Target: CutA1 divalent ion tolerance protein, from Bacteria: MTDLDPIFVNIPVPTREEGKQLCHQLLEKDLCGTAKLHDNVHLMWKEENKVQGDDINLMTLKTTRGKLANIHEFILKNHSWGTPCIEVVPILADLC
Starting design, a minibinder of 82 residues: MSEEERERERPRRFIRRNLRESVRNLRRAGDPEEAAVDVEFYRKAKEIAGDDVRELFRQAIEAFRRLGAEEPAREVEAILNS

Predicted complex (target, then binder):
Amino acid sequence: MTDLDPIFVNIPVPTREEGKQLCHQLLEKDLCGTAKLHDNVHLMWKEENKVQGDDINLMTLKTTRGKLANIHEFILKNHSWGTPCIEVVPILADLC
Amino acid sequence: MSEEERERERPRRFIRRNLRESVRNLRRAGDPEEAAVDVEFYRKAKEIAGDDVRELFRQAIEAFRRLGAEEPAREVEAILNS
Repeated sequence: MTDLDPIFVNIPVPTREEGKQLCHQLLEKDLCGTAKLHDNVHLMWKEENKVQGDDINLMTLKTTRGKLANIHEFILKNHSWGTPCIEVVPILADLC
Repeated sequence: MSEEERERERPRRFIRRNLRESVRNLRRAGDPEEAAVDVEFYRKAKEIAGDDVRELFRQAIEAFRRLGAEEPAREVEAILNS
């Protein structure tokens, strides 16, 4: 992958308000081209053999691989929970 | 549990979840380069969750050492003991 390759970056956030603030700041800093905020995402996982769940918001950033390190640094400094799991999905083709 | 207690517990639940995922990824790693440590990740986890994450820190340290990633292991151990 090269620094210009398009990617989605998925970042969970605890509230819609924080999600909007983080997305706004990321766009202002040119760290992504667009940002989507998904409301009412039910996150489920297994902990100590029990299924846990919580309702979150999910940020999806459309950006390029070369900006990933700066996005990571920004989230570490500004996310209220410190270090969320950040997931990166390559975009096979962007036909815009 | 009161609304206030749920709000205080919520960040701790997510910190534990994130640490469990990090440990799982470390245990699947076959290469020390894949085991790069984000020191701020662990500092913030300790600050927010305190003793709630001690066992997960211990598991992370063990996983780093299994991979031969001694520097990350020492950094996390220093945070655990701070």
Every structure and every outcome described here comes from computation, and none has been measured in a laboratory.

### Mutant 1: position 24

Problem. The first mutant carries glutamate in place of Arg24, on helix 1 of the binder. The mutation reverses a charge. Does it matter to the target?

Solution. The predicted effect is neutral, and the working design stays as it is. Arg24 has no lasting contact with the target, and neither does Glu24. The binder's Glu40 now touches the target's Leu76, but that brings no predicted gain. A charge this far from the interface probably has little to act on.

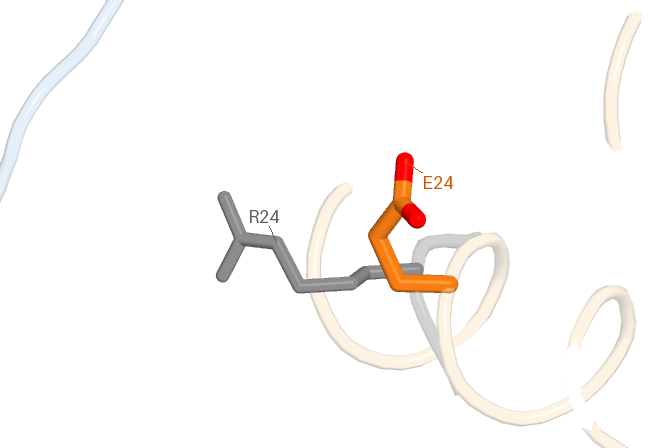
Glutamate in place of Arg24, with the old side chain gray and the new one orange; no target residue is close enough to be drawn. Throughout, dashed lines are the polar contacts of just the one model drawn; the text goes by what most predictions agree on, which may be fewer bonds.

### Mutant 2: position 18

Problem. Isoleucine in place of Asn18, also on helix 1, exchanges a polar side chain for a greasy one of similar size. Which does the target prefer here?

Solution. The mutant is less likely to bind, by the model, so Asn18 stays. Its side chain hydrogen-bonds to the backbone of the target's Thr83 and rests against Pro84 and Cys85. Isoleucine cannot form that hydrogen bond, which may be the cost. The model doesn't settle on a reliable placement for the mutant, so its own contacts are unknown.

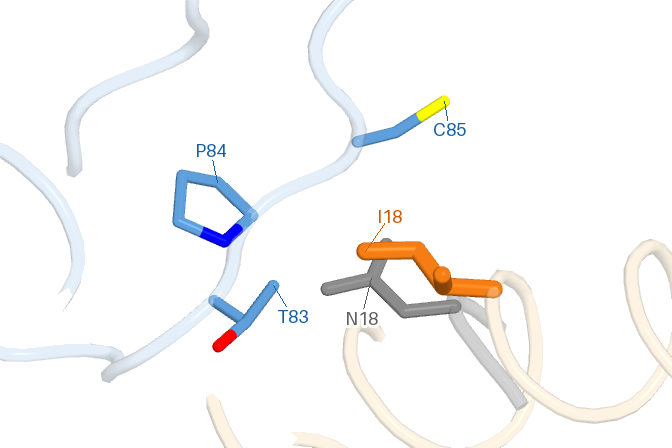
Isoleucine in place of Asn18, near the target's Thr83, Pro84 and Cys85.

### Mutant 3: position 21

Problem. Lysine in place of Glu21, one helix turn from Arg17, turns a negative charge positive. The target has an acidic residue, Glu87, in this area. Does the new charge help?

Solution. Predicted affinity is essentially unchanged, and the mutation is not carried forward. Glu21 lies against the target's Cys85. Lys21 keeps that contact and adds a salt bridge with Glu87, while the binder's Asn18 loses its contact with Pro84. The gain and the loss may offset each other, though the contacts alone cannot prove it.

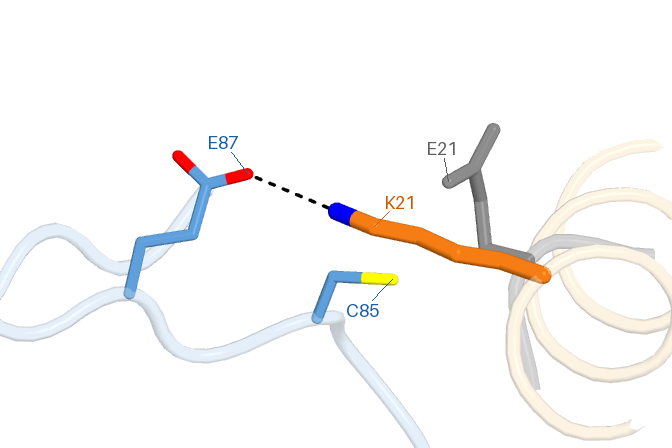
Lysine in place of Glu21, with the target's Cys85 and Glu87.

### Mutant 4: position 44

Problem. Now helix 2: isoleucine in place of Lys44. The mutation removes a charge and shortens the side chain. Can a greasy residue serve here?

Solution. It underperforms in silico, and Lys44 is retained. The lysine side chain hydrogen-bonds to the backbone of the target's Leu76 and lies along Gly82. Isoleucine has no polar group to replace that bond, a likely reason for the loss. No trustworthy pose emerges for the mutant.

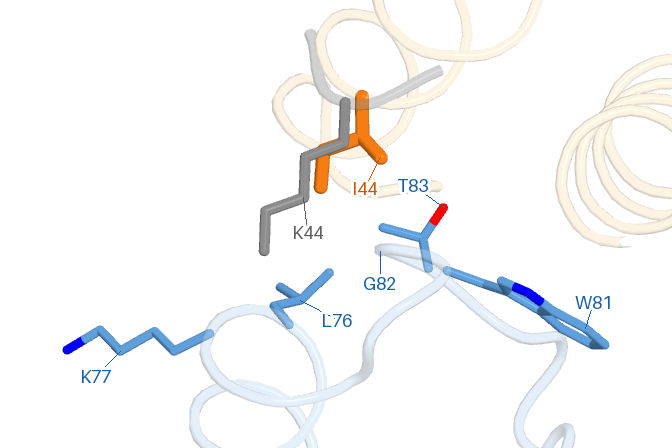
Isoleucine in place of Lys44, laid onto the earlier design's pose, near the target's Leu76, Lys77, Trp81, Gly82 and Thr83.

### Mutant 5: position 41

Problem. Isoleucine in place of Phe41, on helix 2, keeps the side chain hydrophobic but gives up the aromatic ring. Is the ring needed?

Solution. This mutant outperforms the working design in silico, so Ile41 is carried forward. Phe41 touches only the target's Thr83; Ile41 touches both Thr83 and Leu76. Elsewhere, the binder's Ile15 gains contact with Trp81. A smaller, branched side chain may simply fit this spot better.

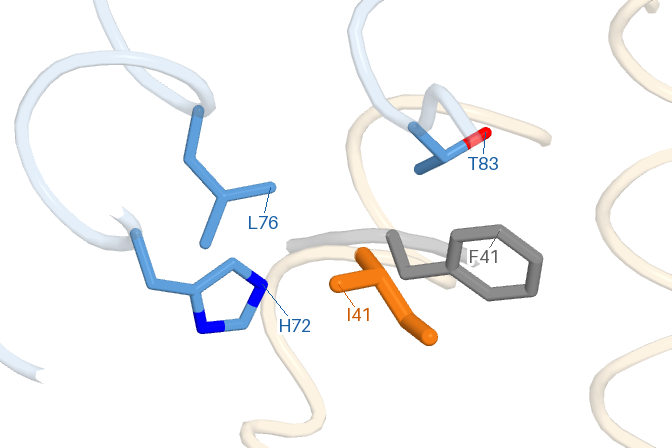
Isoleucine in place of Phe41, with the target's His72, Leu76 and Thr83.

### Mutant 6: position 44 again

Problem. With Ile41 in place, phenylalanine replaces Lys44. It is bulkier than the isoleucine tried earlier at this position. Does size make up for the missing charge?

Solution. The mutation is predicted to destabilize the complex strongly, and Lys44 stays. In the working design the lysine rests against the target's Gly82. The mutant's pose is too uncertain to read contacts from. Both hydrophobic replacements now fall short, which suggests that this position favors a polar, charged side chain.

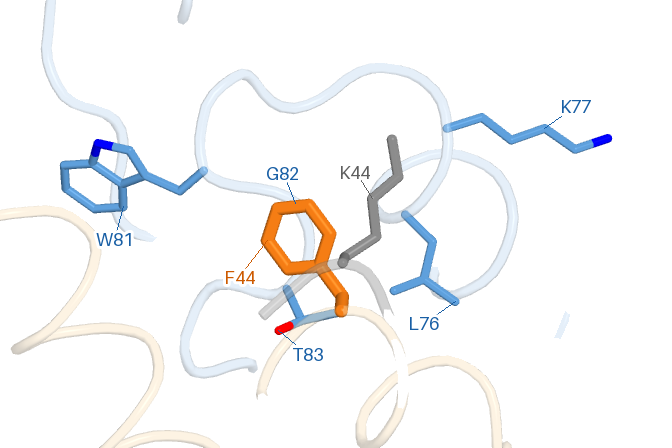
Phenylalanine in place of Lys44, near the target's Leu76, Lys77, Trp81, Gly82 and Thr83.

### Mutant 7: position 11

Problem. Alanine in place of Pro11, near the start of helix 1, trims a small ring down to a methyl group. Is so little lost that nothing changes?

Solution. Predicted affinity decreases, and Pro11 remains. Its contact with the target's Trp81 is only marginal, so the contacts don't fully explain the result. Losing hydrophobic surface beside a tryptophan may contribute. The model offers no dependable pose for the alanine mutant.

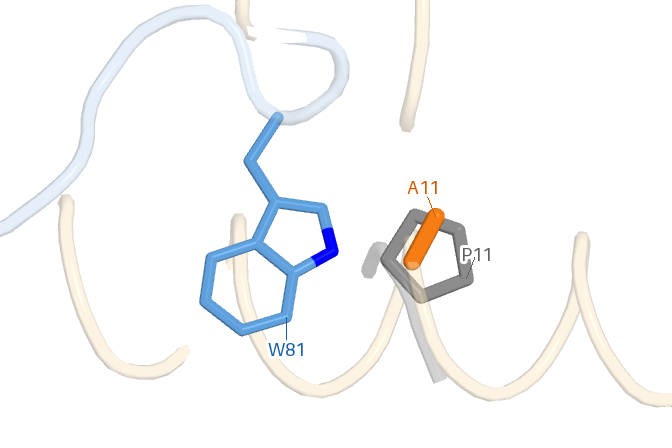
Alanine in place of Pro11, near the target's Trp81.

### Mutant 8: position 13

Problem. Tyrosine in place of Arg13, on helix 1, swaps a positive charge for an aromatic ring with a hydroxyl. The target's Trp45 is close by. Is a ring the better partner?

Solution. By the model, the mutant is less likely to bind, and Arg13 stays. The arginine lies against Trp45 and its side chain hydrogen-bonds to the backbone of the target's Gly53. Tyrosine lacks the positive charge, which may matter beside the target's Asp54. Its pose is not predicted with confidence.

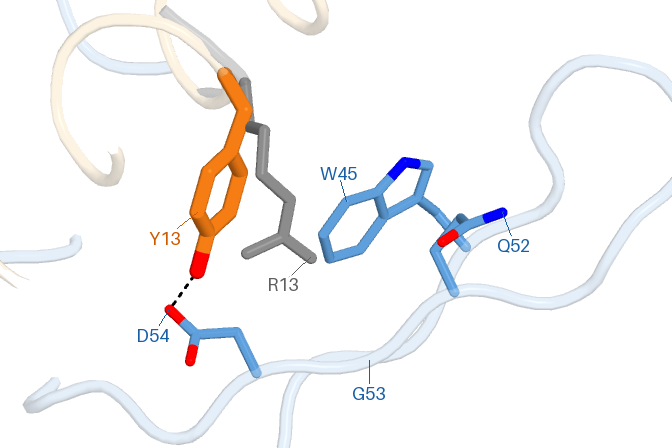
Tyrosine in place of Arg13, near the target's Trp45, Gln52, Gly53 and Asp54.

### Mutant 9: position 17

Problem. Lysine in place of Arg17, in the middle of helix 1, keeps the charge but changes the group that carries it. Would you expect any difference?

Solution. The predicted effect is positive, and Lys17 joins the working design. Yet both side chains touch the same target residues, Leu43 and Trp45. The contacts therefore don't explain the improvement.

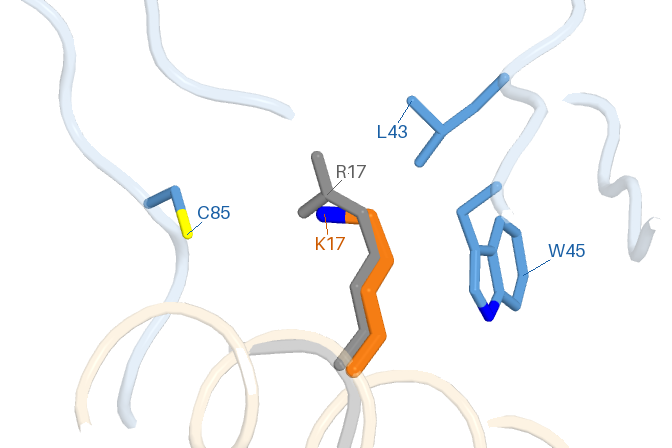
Lysine in place of Arg17, with the target's Leu43, Trp45 and Cys85.

### Mutant 10: position 16

Problem. The same kind of exchange comes next door: lysine in place of Arg16, facing the target's acidic Glu47. Does it go the same way?

Solution. It does not: this mutant underperforms in silico, and Arg16 is kept. Arg16 forms a salt bridge with Glu47, whereas Lys16 holds no stable contact with the target. Since the charge is the same, the larger head group of arginine is probably what holds the pairing.

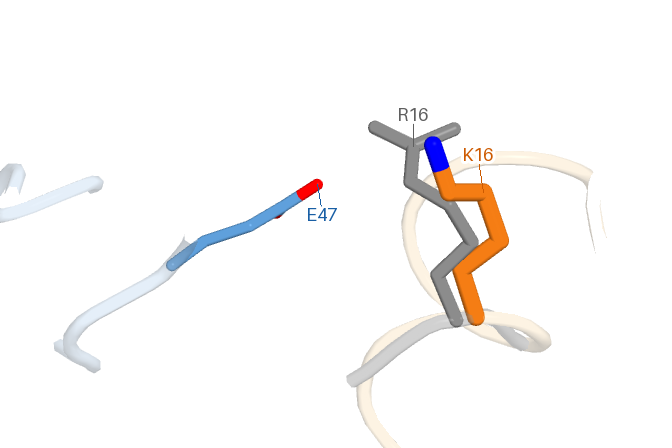
Lysine in place of Arg16, near the target's Glu47.

### Mutant 11: position 14

Problem. Histidine in place of Phe14, on helix 1, keeps an aromatic ring but makes it polar. The surroundings are mixed, with the target's Trp81 and Asp54 both near. Which property counts?

Solution. The mutation is predicted to stabilize the complex, and His14 is carried forward. Phe14 touches Leu43 and Trp81. His14 keeps Trp81, gives up Leu43, and adds contacts with Trp45 and Asp54, including a hydrogen bond to Asp54. A ring that is also polar seems to suit this mixed site. The change has costs: Arg13 loses a salt bridge with Asp54, and the binder's Glu21 now sits near the like-charged Glu87.

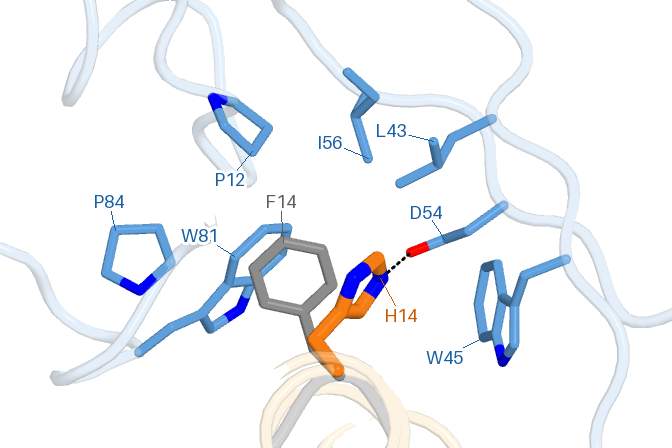
Histidine in place of Phe14, with the target's Pro12, Leu43, Trp45, Asp54, Ile56, Trp81 and Pro84.

### Mutant 12: position 17 again

Problem. Arginine in place of Lys17 restores the starting residue, but now beside His14. Does undoing an earlier gain cost anything?

Solution. On the contrary, predicted affinity increases, and Arg17 is carried forward. Lys17 touches Leu43 and Trp45; Arg17 keeps both, reaches Cys85 and forms a salt bridge with Glu87. Asn18 gains hydrogen bonds at Thr83 and Pro84, and the clash of charge between Glu21 and Glu87 disappears, though Ile48 loses Trp81. The new salt bridge is a plausible reason. The preference at this position evidently depends on its surroundings.

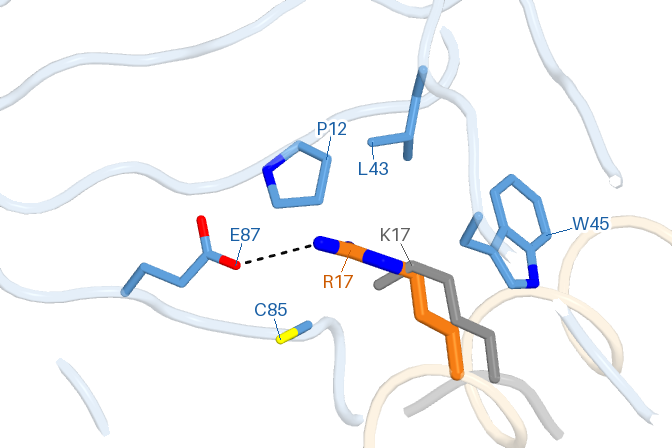
Arginine in place of Lys17, with the target's Pro12, Leu43, Trp45, Cys85 and Glu87.

### Mutant 13: position 39

Problem. Isoleucine in place of Val39, on helix 2, adds a single carbon to a hydrophobic side chain. Is that enough to register?

Solution. The model sees no meaningful difference, and Val39 stays. Neither residue keeps a contact with the target, so such a small change has little to influence at the interface.

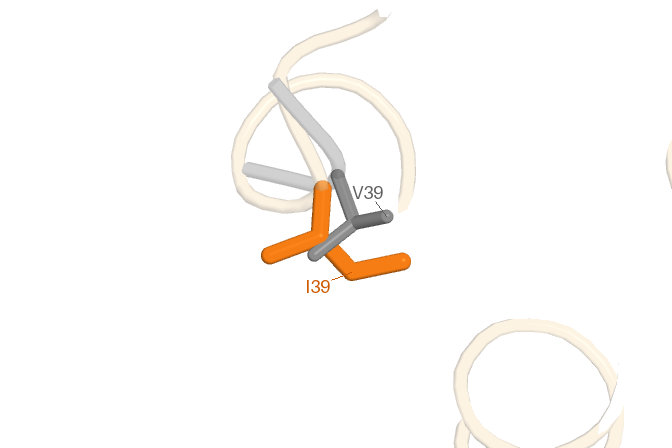
Isoleucine in place of Val39; no target residue is close enough to be drawn.

### Mutant 14: position 14 again

Problem. Leucine in place of His14 is hydrophobic, but neither aromatic nor polar. Can it fill the same site?

Solution. The mutant is far less likely to bind, by the model, and His14 stays. Leu14 still touches Asp54 and Trp81 and adds Pro14 and Ile56 of the target, but it loses Trp45 and the hydrogen bond to Asp54. Arg13 regains its salt bridge with Asp54, which doesn't rescue the mutant. Contact alone seems insufficient here without a polar ring.

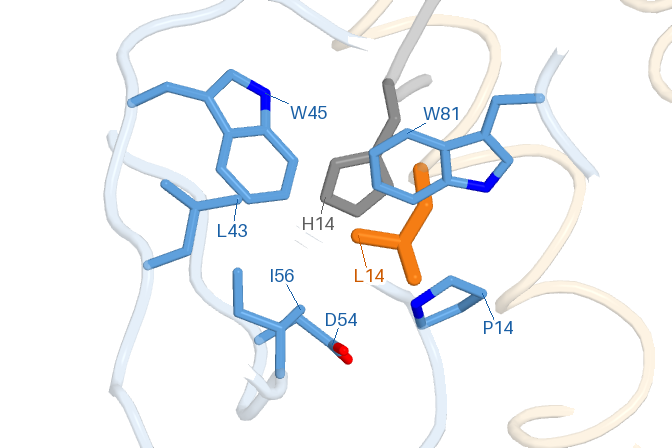
Leucine in place of His14, with the target's Pro14, Leu43, Trp45, Asp54, Ile56 and Trp81.

### Mutant 15: position 14, a charged option

Problem. Aspartate in place of His14 is polar but has no ring, and it carries a negative charge. How does it fare near Asp54?

Solution. It is predicted to destabilize the complex severely, so His14 remains. Aspartate gives up the ring that meets Trp45 and Trp81, and would place one negative charge near another, a likely source of repulsion. The mutant's pose is unreliable, so this stays an inference.

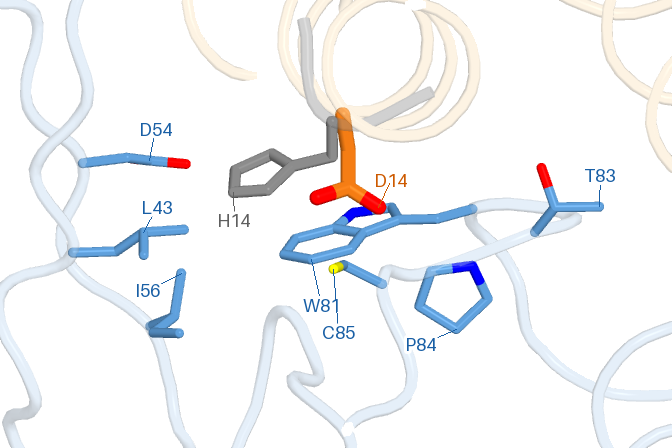
Aspartate in place of His14, near the target's Leu43, Asp54, Ile56, Trp81, Thr83, Pro84 and Cys85.

### Mutant 16: position 15

Problem. Glutamine in place of Ile15, on helix 1, offers hydrogen bonds where a greasy side chain has been. Is that a good trade?

Solution. The predicted effect is negative, and Ile15 is kept. Ile15 lies against the target's Trp81 and Thr83; the Gln15 side chain instead hydrogen-bonds to the backbone of both. Meanwhile, Arg13 loses a hydrogen bond to Gln52, His14 loses Trp45, and Asn18 loses a hydrogen bond to Thr83. The new bonds apparently don't repay the lost hydrophobic contact and these knock-on losses.

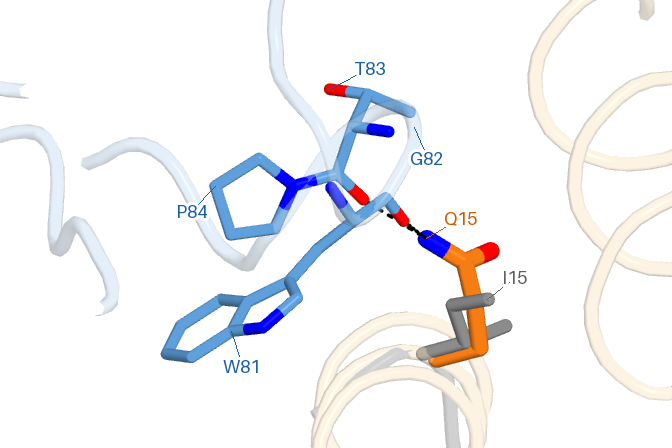
Glutamine in place of Ile15, with the target's Trp81, Gly82, Thr83 and Pro84.

### Mutant 17: position 10

Problem. Phenylalanine in place of Arg10, near the start of helix 1, trades a charge for a large ring. Trp81 is within reach. Does the ring pay off?

Solution. The mutant underperforms in silico by a wide margin, and Arg10 stays. Arg10 forms a salt bridge with Asp54 and hydrogen-bonds to the backbone of Pro14 and Asp55. Phe10 keeps contact with Pro14 and Asp54 and adds Trp81, but loses all those polar links. Arg17 also loses Cys85 and its salt bridge with Glu87. Next to acidic residues, the missing positive charge is a likely cause.

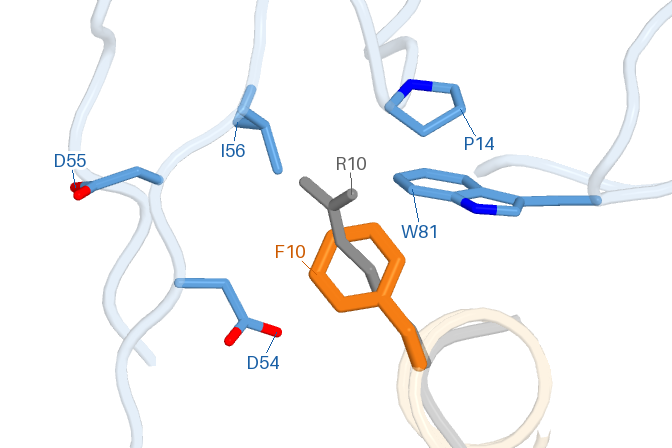
Phenylalanine in place of Arg10, with the target's Pro14, Asp54, Asp55, Ile56 and Trp81.

### The design that results

The best design overall is the one with Ile41, His14 and the restored Arg17, so it differs from the start at positions 41 and 14 only. It is predicted to bind far better than the starting design: MSEEERERERPRRHIRRNLRESVRNLRRAGDPEEAAVDVEIYRKAKEIAGDDVRELFRQAIEAFRRLGAEEPAREVEAILNS

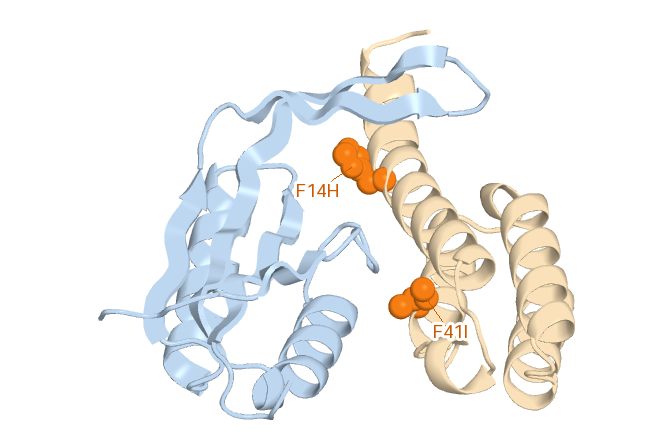
The whole final complex, with the target pale blue, the binder pale orange and the side chains that differ from the start as orange spheres.

### What this target wants from a binder

The predictions favor a first helix that carries most of the interface. Positions 10, 13 and 16 favor arginine, close to the target's acidic Asp54 and Glu47; at 16, even lysine falls short. Position 17 accepts either basic residue, with arginine preferred once His14 is present. Position 14 favors histidine, ahead of phenylalanine, leucine and aspartate, which points to a ring that is also polar. Asparagine suits position 18, while isoleucine at 15 and proline at 11 supply hydrophobic contact near Trp81.

On the second helix, position 44 favors lysine over two hydrophobic residues, and position 41 favors isoleucine over phenylalanine. Positions 24 and 39 appear free to vary, at least for the changes tried, and 21 tolerates either charge.

What the predictions advise against is putting greasy side chains where polar ones reach the target's backbone or its acids, and negative charge near Asp54. A new contact is no guarantee of a gain, and a residue's value can shift when its neighbor changes.